# Variants of an antibody Fv against UPF0235 protein CVT80_05070

The starting design is a 226-residue antibody Fv that sits against loops, a helix and neighbouring strands of UPF0235 protein CVT80_05070, from Alphaproteobacteria. Every structure and every shift in binding described here is computed, not measured.

Target sequence: MAARPRVSAEFDPAPFLDGTPFAVRATPRAGAEALRCEPGPPPVLHVRVTAPPDAGRANAAVVALLARALGVPKTRLELLRGGSGRDKLFRVRP

Starting design: VH: QVQLVQSGAEVKKPGASVKVSCKAFGYTFTKHQIHWVRQAPGQGLEWVGWINPKNGETNYAQKFQGRVTMTRDTSISTAYMELSRLRSDDTAVYYCARLHFVRSSLDIWGQGTMVTVSS VL: DIQMTQSPSSVSASVGDRVTIACRASESVDEFLNWYQQRPGKAPQLLIYAADNLHSGVPSRFSGSGSGTDFTLTINSLQPEDFATYYCQQGKTTPLTFGGGTKLEIK

Folding the sequences together gives this model.
Amino acid sequence: MAARPRVSAEFDPAPFLDGTPFAVRATPRAGAEALRCEPGPPPVLHVRVTAPPDAGRANAAVVALLARALGVPKTRLELLRGGSGRDKLFRVRP
Amino acid sequence: QVQLVQSGAEVKKPGASVKVSCKAFGYTFTKHQIHWVRQAPGQGLEWVGWINPKNGETNYAQKFQGRVTMTRDTSISTAYMELSRLRSDDTAVYYCARLHFVRSSLDIWGQGTMVTVSS
Amino acid sequence: DIQMTQSPSSVSASVGDRVTIACRASESVDEFLNWYQQRPGKAPQLLIYAADNLHSGVPSRFSGSGSGTDFTLTINSLQPEDFATYYCQQGKTTPLTFGGGTKLEIK
Repeated sequence: MAARPRVSAEFDPAPFLDGTPFAVRATPRAGAEALRCEPGPPPVLHVRVTAPPDAGRANAAVVALLARALGVPKTRLELLRGGSGRDKLFRVRP
Repeated sequence: QVQLVQSGAEVKKPGASVKVSCKAFGYTFTKHQIHWVRQAPGQGLEWVGWINPKNGETNYAQKFQGRVTMTRDTSISTAYMELSRLRSDDTAVYYCARLHFVRSSLDIWGQGTMVTVSS
Repeated sequence: DIQMTQSPSSVSASVGDRVTIACRASESVDEFLNWYQQRPGKAPQLLIYAADNLHSGVPSRFSGSGSGTDFTLTINSLQPEDFATYYCQQGKTTPLTFGGGTKLEIK
């Protein structure tokens, strides 16, 4: 079975869906996929992915995980900043 | 209606303390930080600090460290800011404001509480 | 701490004019820049969040732009009710910091 990312039971995706930019901190080459929210300000979604740290593979894994956790298609996710770094800025297009 | 309602104006002497209350209506009090911002007469806005109502965690501007205490009572959806060892340059309107969790913006403000410190 | 520098400190303009207010951060705040309007004797009110998003109920003559360190608030077709002081504020890093304000006077 596909492993579901570990997401806090308290995580509420709804506020992230209105087009407001949000921060993501990515950890590549992790042992398992996970997402947690650091409340901020600003809130930071800490995303762990198993993909290697190269930007293309890591970014694709982060986008896939965010899409699942937020309940949106990958095509609605826009990477605004941080394509090659661990600190990234995303939004969900309406 | 989402709103924040603050306690009334206070007149204090130097060296005293003041405690301002901020009651939240119309939203889940524990989901959003409460920030405190003050404005001296004719001056701009100055950030004092925040409290996370869920766990009581606080963060204060360095200028107020050791003189300000922020608390809350979740059973009555009320935040408090206490400022001690008052001096005349603490005279200001004190606002509470809600930080929108994702937007990171102060989207709801209380009406303000005038605190006057005079001898 | 991130310093926010607003310019101009005051501006006088006529009804119908286009007014632009600048805000500069001492280091990048990404898109986490808010604008507030404060009418005399009133609490501040949120105008724009995340650089360019209008808060609910704000007239479309207001717009924001910018990212990183340089931001702009624009009022198209200035109205008499726009007489107020405007503040920018960064929301990226505590302590949260405000610009010094821009007082808009309507002639």

H: and L: mark the binder's heavy and light chains, each numbered sequentially; residues without a prefix belong to the target.

In CDR-H3, H:Phe101 rests against Phe16, Cys37, Pro39 and Pro43, and H:Val102 against Pro15, Phe16 and Thr20. H:Leu99 meets Pro41, H:Ser104 meets Pro42, and H:Arg103 forms a salt bridge with Asp18. Elsewhere, H:Gln33 hydrogen-bonds to the Gly40 backbone and H:Lys54 pairs with Glu10. In CDR-L1, L:Asp30 and L:Glu31 form salt bridges with Arg81, L:Glu31 also touches Pro21, and L:Phe32 covers Pro42 and Leu89.

## H:Phe101 to Ile

With Ile in place of H:Phe101, the Fv is predicted to bind worse than the starting design, which remains the current lead. The ring lies between Phe16, Cys37 and the proline-rich loop, whereas Ile cannot be placed reliably. A smaller, branched side chain probably fails to span this hydrophobic patch.

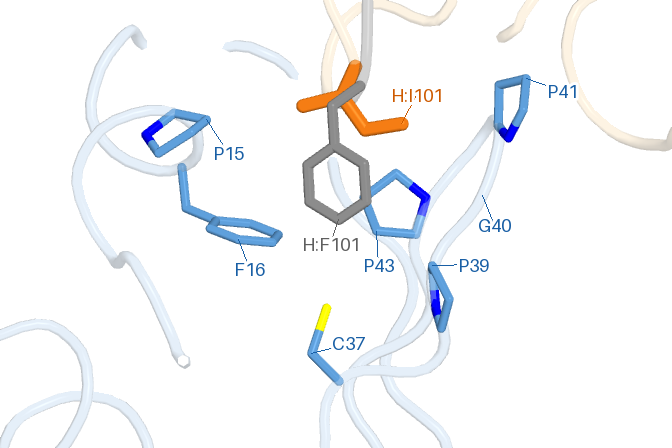
H:Phe101 to Ile near Phe16, Cys37, Pro39 and Pro43, with the old side chain gray, the new one orange and target residues blue. Here and below, any dashes link polar atoms that lie close in one sampled model; the text follows the consensus of the predictions, so the two can differ.

## L:Tyr49 to Arg

Changing L:Tyr49 to Arg is expected to make binding far weaker. This framework Tyr only grazes Asp18 and Thr20, and the variant has no dependable pose. Such light contacts do not explain the size of the loss, but a nearby acid evidently does not guarantee that Arg suits.

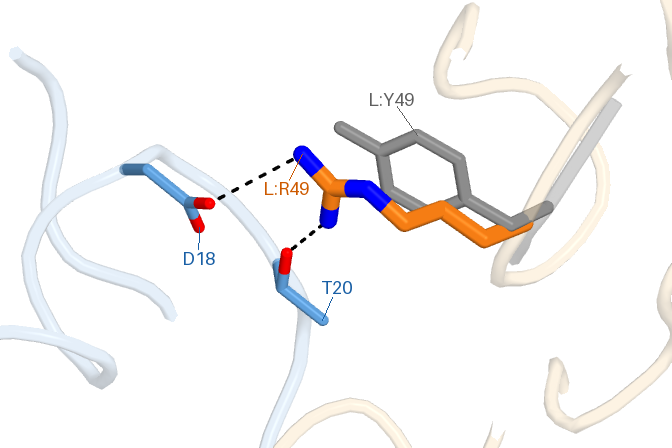
L:Tyr49 to Arg beside Asp18 and Thr20.

## L:Thr94 to Ser

The L:Thr94 to Ser variant is predicted to associate far less readily than the current lead. In CDR-L3, Thr just brushes Pro41, and the placement of Ser is uncertain. The contacts leave unclear why removing a methyl group costs so much.

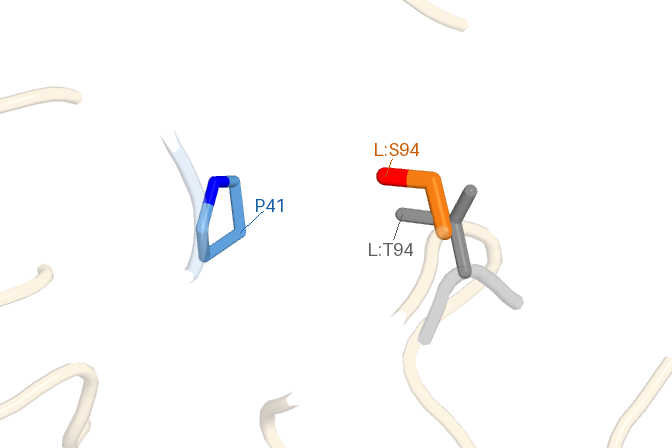
L:Thr94 to Ser beside Pro41.

## H:Leu99 to Phe

H:Leu99 becomes Phe, and the modelled grip on the target loosens. Leu sits against Pro41, while Phe yields no trustworthy arrangement. The space beside this proline may be too tight for a rigid ring.

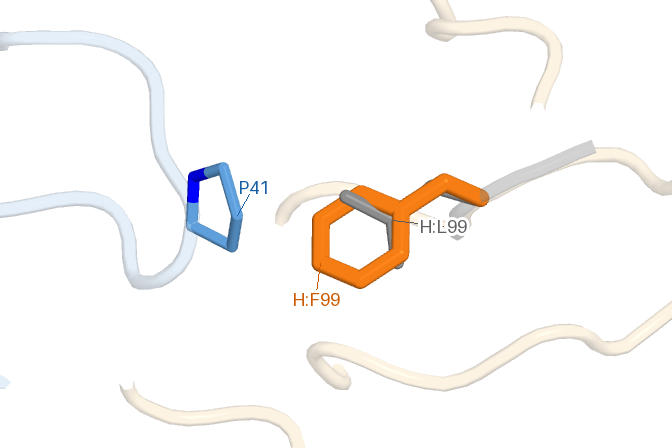
H:Leu99 to Phe next to Pro41.

## H:Val102 to Phe

Per the model, H:Val102 to Phe probably lowers affinity sharply. Val fits against Thr20 and the helical Pro15 and Phe16, but the Phe variant has no well-defined pose. Both residues are hydrophobic, so excess bulk is the likelier problem.

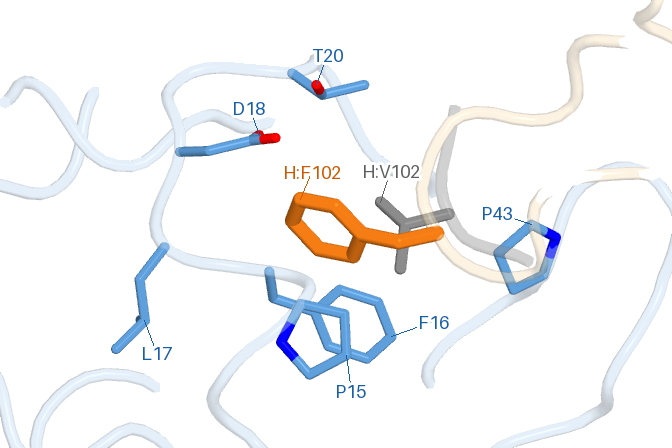
H:Val102 to Phe, laid onto the earlier design's pose, near Pro15, Phe16 and Thr20.

## H:Leu99 to Tyr and L:Ala50 to Thr

With H:Leu99 changed to Tyr and L:Ala50 to Thr, predicted binding is far worse. In the current lead, the Leu contacts Pro41 and the CDR-L2 Ala skims Thr20 and Pro21; neither replacement is placed with confidence. The result fits a poor tolerance for rings at H:99, although either change could be responsible.

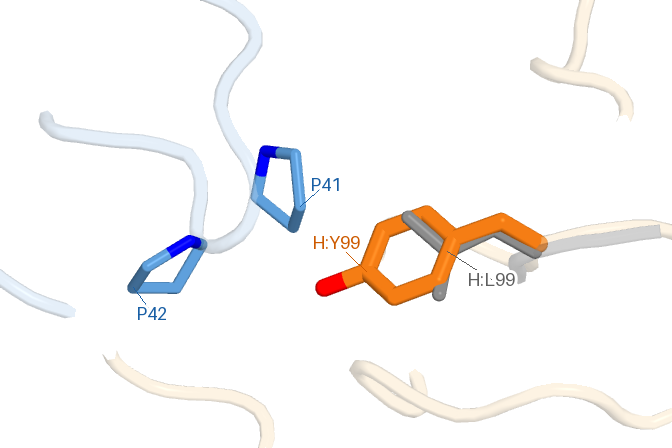
H:Leu99 to Tyr, superimposed on the earlier design's pose, beside Pro41 and Pro42.

## L:Gly91 to Ala and L:Lys92 to Arg

Changing L:Gly91 to Ala and L:Lys92 to Arg is expected to make binding far tighter, and this design becomes the current lead. Both CDR-L3 positions touch Pro41 and Pro42 only lightly, before and after. Elsewhere, L:Tyr49 settles onto Thr20 and L:Glu31 loses its packing against Pro21.

Direct contacts at the changed positions do not explain the gain. Ala restricts the backbone more than Gly and may steady the loop, but neither change can be credited alone. Both are carried forward.

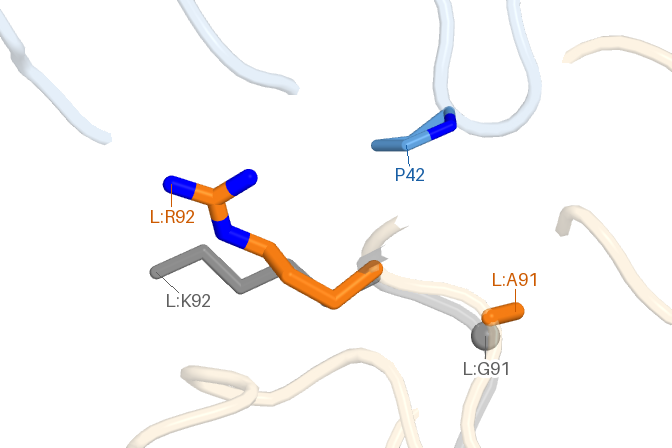
L:Gly91 to Ala and L:Lys92 to Arg near Pro42.

## H:Ser104 to Phe and L:Leu96 to Gln

The variant combining H:Ser104 to Phe with L:Leu96 to Gln is computed to associate much less readily than the current lead. The Ser lies against Pro42 and the CDR-L3 Leu against Pro41, and replacing them leaves the pose unresolved. Crowding at one proline, a polar amide at the other, or both could account for this.

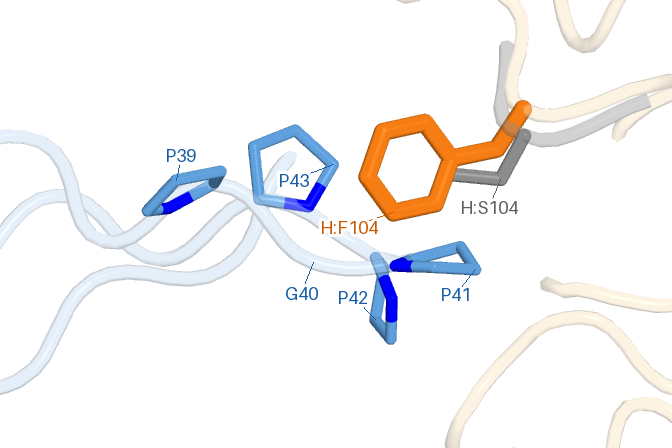
H:Ser104 to Phe, laid onto the earlier design's pose, beside the loop from Pro39 to Pro43.

## L:Asp30 to Ile

L:Asp30 becomes Ile, and the predicted grip tightens. Although Asp pairs with Arg81 in the starting design, it has no stable target contact in the current lead. Ile makes glancing contact with the strand residues Arg81 and Leu89. A nonpolar side chain may suit Leu89 and the aliphatic stem of Arg81 better than an unpaired charge does. The change joins the current lead.

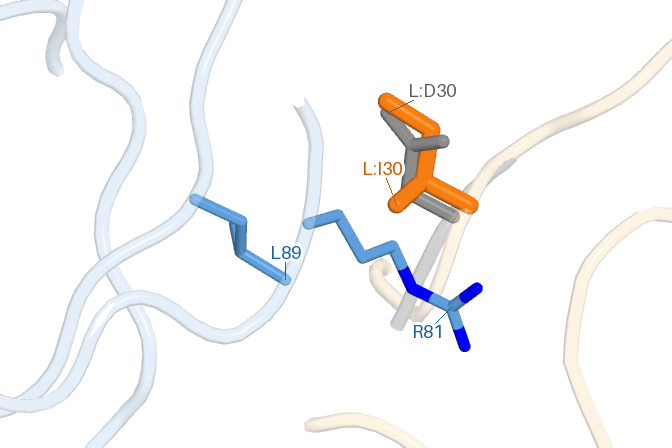
L:Asp30 to Ile near Arg81 and Leu89.

## H:Trp50 to Tyr

According to the model, H:Trp50 to Tyr probably leaves affinity about the same. The CDR-H2 Trp rests on Pro41, whereas Tyr only skirts Gly40 and Pro41. L:Thr94 now packs against Pro41, which may offset the loss. The current lead keeps Trp.

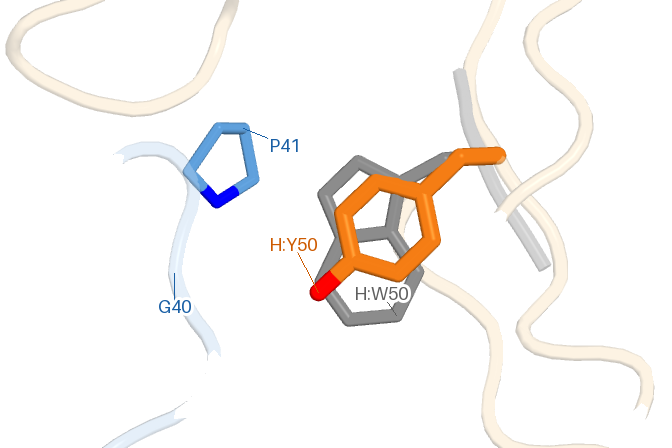
H:Trp50 to Tyr beside Gly40 and Pro41.

## H:Val102 to Tyr and L:Ala50 to Ile

With Tyr replacing H:Val102 and Ile replacing L:Ala50, the Fv is predicted to bind far worse. Tyr retains Pro15 and Phe16 but gives up Thr20, and neighbouring H:Phe101 loses Phe16. Ile presses on Pro21, which Ala scarcely reaches. As with Phe, a large ring at H:102 may disturb the fit of CDR-H3, though the share due to Ile is unknown.

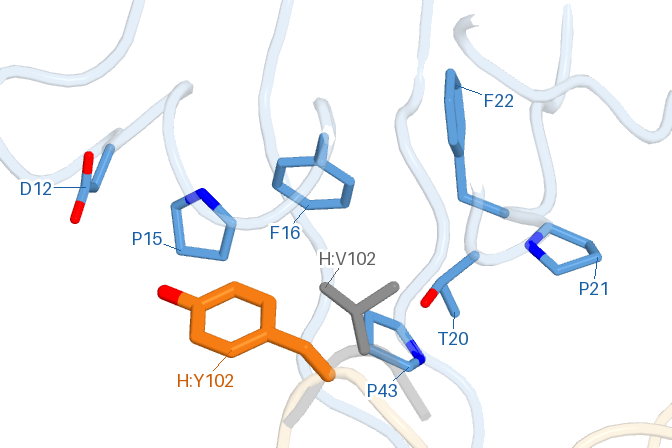
H:Val102 to Tyr near Pro15, Phe16 and Thr20.

## H:Gln33 to Phe and H:Arg103 to Pro

Changing H:Gln33 to Phe and H:Arg103 to Pro is expected to weaken binding greatly, and no reliable pose emerges. The Phe side chain cannot reproduce the hydrogen bond to Gly40. Pro cannot replace the salt bridge to Asp18, lacks the long chain that lies on Thr20, and may distort CDR-H3. These possible costs cannot be separated.

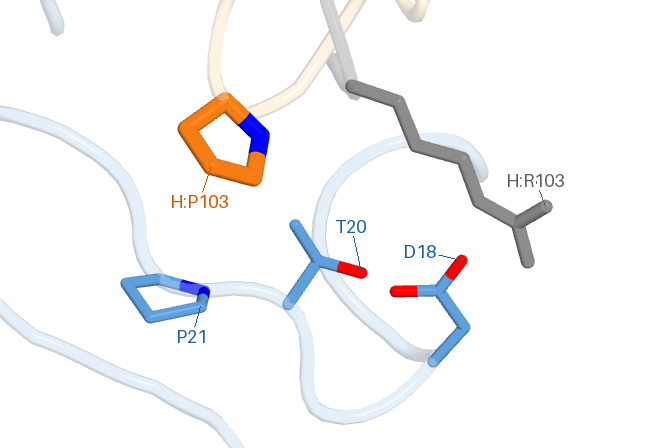
H:Arg103 to Pro near Asp18, Thr20 and Pro21.

## H:Leu99 to Ile

The H:Leu99 to Ile variant is predicted to associate about as readily as the current lead, which retains Leu. Ile preserves the contact with Pro41, and H:His35 now meets that proline too. Set beside Phe and Tyr, this suggests that the position prefers a medium-sized aliphatic residue, with either branching pattern.

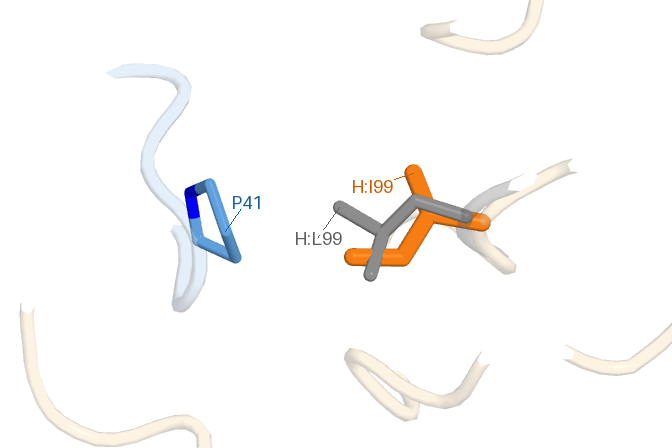
H:Leu99 to Ile next to Pro41.

## L:Phe32 to Val and L:Arg92 to Ser

L:Phe32 becomes Val and L:Arg92 becomes Ser, and the computed grip loosens greatly. Val keeps Pro42 but no longer reaches Leu89, while Ser, like Arg, only brushes Pro41 and Pro42. The current lead's hydrogen bond from L:Ser67 to Arg81 also disappears, as does the packing of L:Leu96 against Pro41. Losing a ring that bridges loop and strand is a plausible cause, but Ser may contribute.

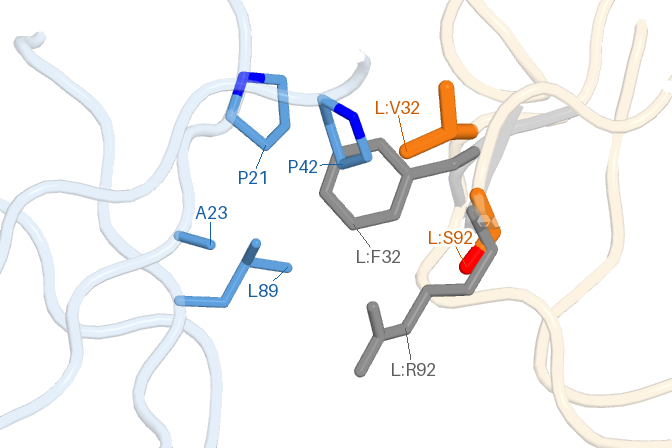
L:Phe32 to Val and L:Arg92 to Ser near Pro21, Ala23, Pro42 and Leu89.

## H:Gln33 to Ser

Per the model, H:Gln33 to Ser probably lowers affinity. From CDR-H1, Gln hydrogen-bonds to the Gly40 backbone, whereas Ser makes no lasting target contact. Ser is also polar but appears too short to cross the gap.

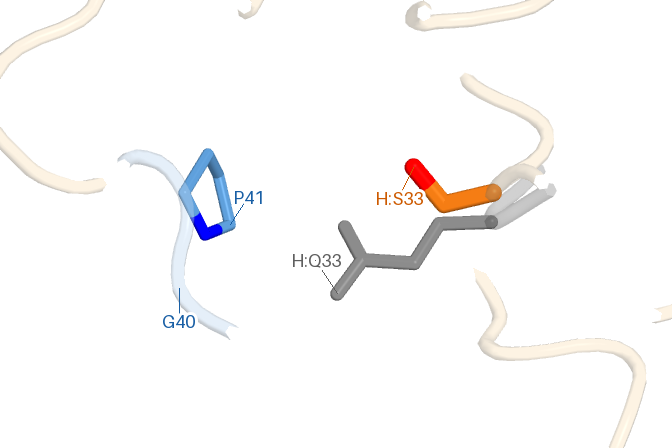
H:Gln33 to Ser beside Gly40 and Pro41.

## L:Glu31 to Val

With Val in place of L:Glu31, the Fv is predicted to bind better, and the change is kept. The salt bridge with Arg81 gives way to packing against Pro21 and Leu89, and H:Lys54 also loses its pairing with Glu10. Covering this nonpolar patch may be worth more than those ion pairs, which must compete with water.

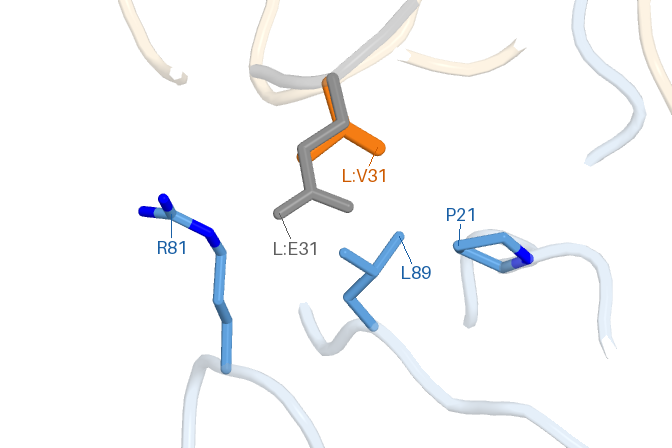
L:Glu31 to Val near Pro21, Arg81 and Leu89.

## The final design and what the target favors

The best design overall carries L:Asp30 to Ile, L:Glu31 to Val, L:Gly91 to Ala and L:Lys92 to Arg. It is predicted to bind far better than the starting design, through a confidently modelled interface.

Final design: VH: QVQLVQSGAEVKKPGASVKVSCKAFGYTFTKHQIHWVRQAPGQGLEWVGWINPKNGETNYAQKFQGRVTMTRDTSISTAYMELSRLRSDDTAVYYCARLHFVRSSLDIWGQGTMVTVSS VL: DIQMTQSPSSVSASVGDRVTIACRASESVIVFLNWYQQRPGKAPQLLIYAADNLHSGVPSRFSGSGSGTDFTLTINSLQPEDFATYYCQQARTTPLTFGGGTKLEIK

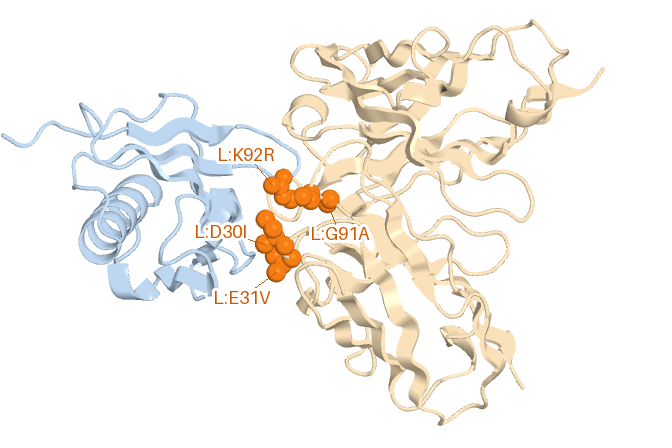
The whole final complex, with the target pale blue, the binder pale orange and side chains that differ from the start as orange spheres.

The predictions favor close, largely nonpolar packing around the target's Pro39 to Pro43 loop and the helix at Pro15 and Phe16. That means an aromatic ring at H:101, compact Val at H:102, and Leu or Ile at H:99, while H:50 accepts Trp or Tyr. H:33 favors a polar side chain long enough to reach Gly40. Near Pro21 and Leu89, hydrophobic residues at L:30 and L:31 are preferred over acids.

Paired changes give less certain support to L:Ala91 with L:Arg92, and to keeping H:Arg103 at Asp18, L:Phe32 across Pro42 and Leu89, L:Leu96 on Pro41, and small residues at H:104 and L:50. The predictions disfavor rings at H:99 and H:102, smaller side chains at H:33 and H:101, and replacing L:Tyr49 with Arg or L:Thr94 with Ser, however light their initial contacts appear.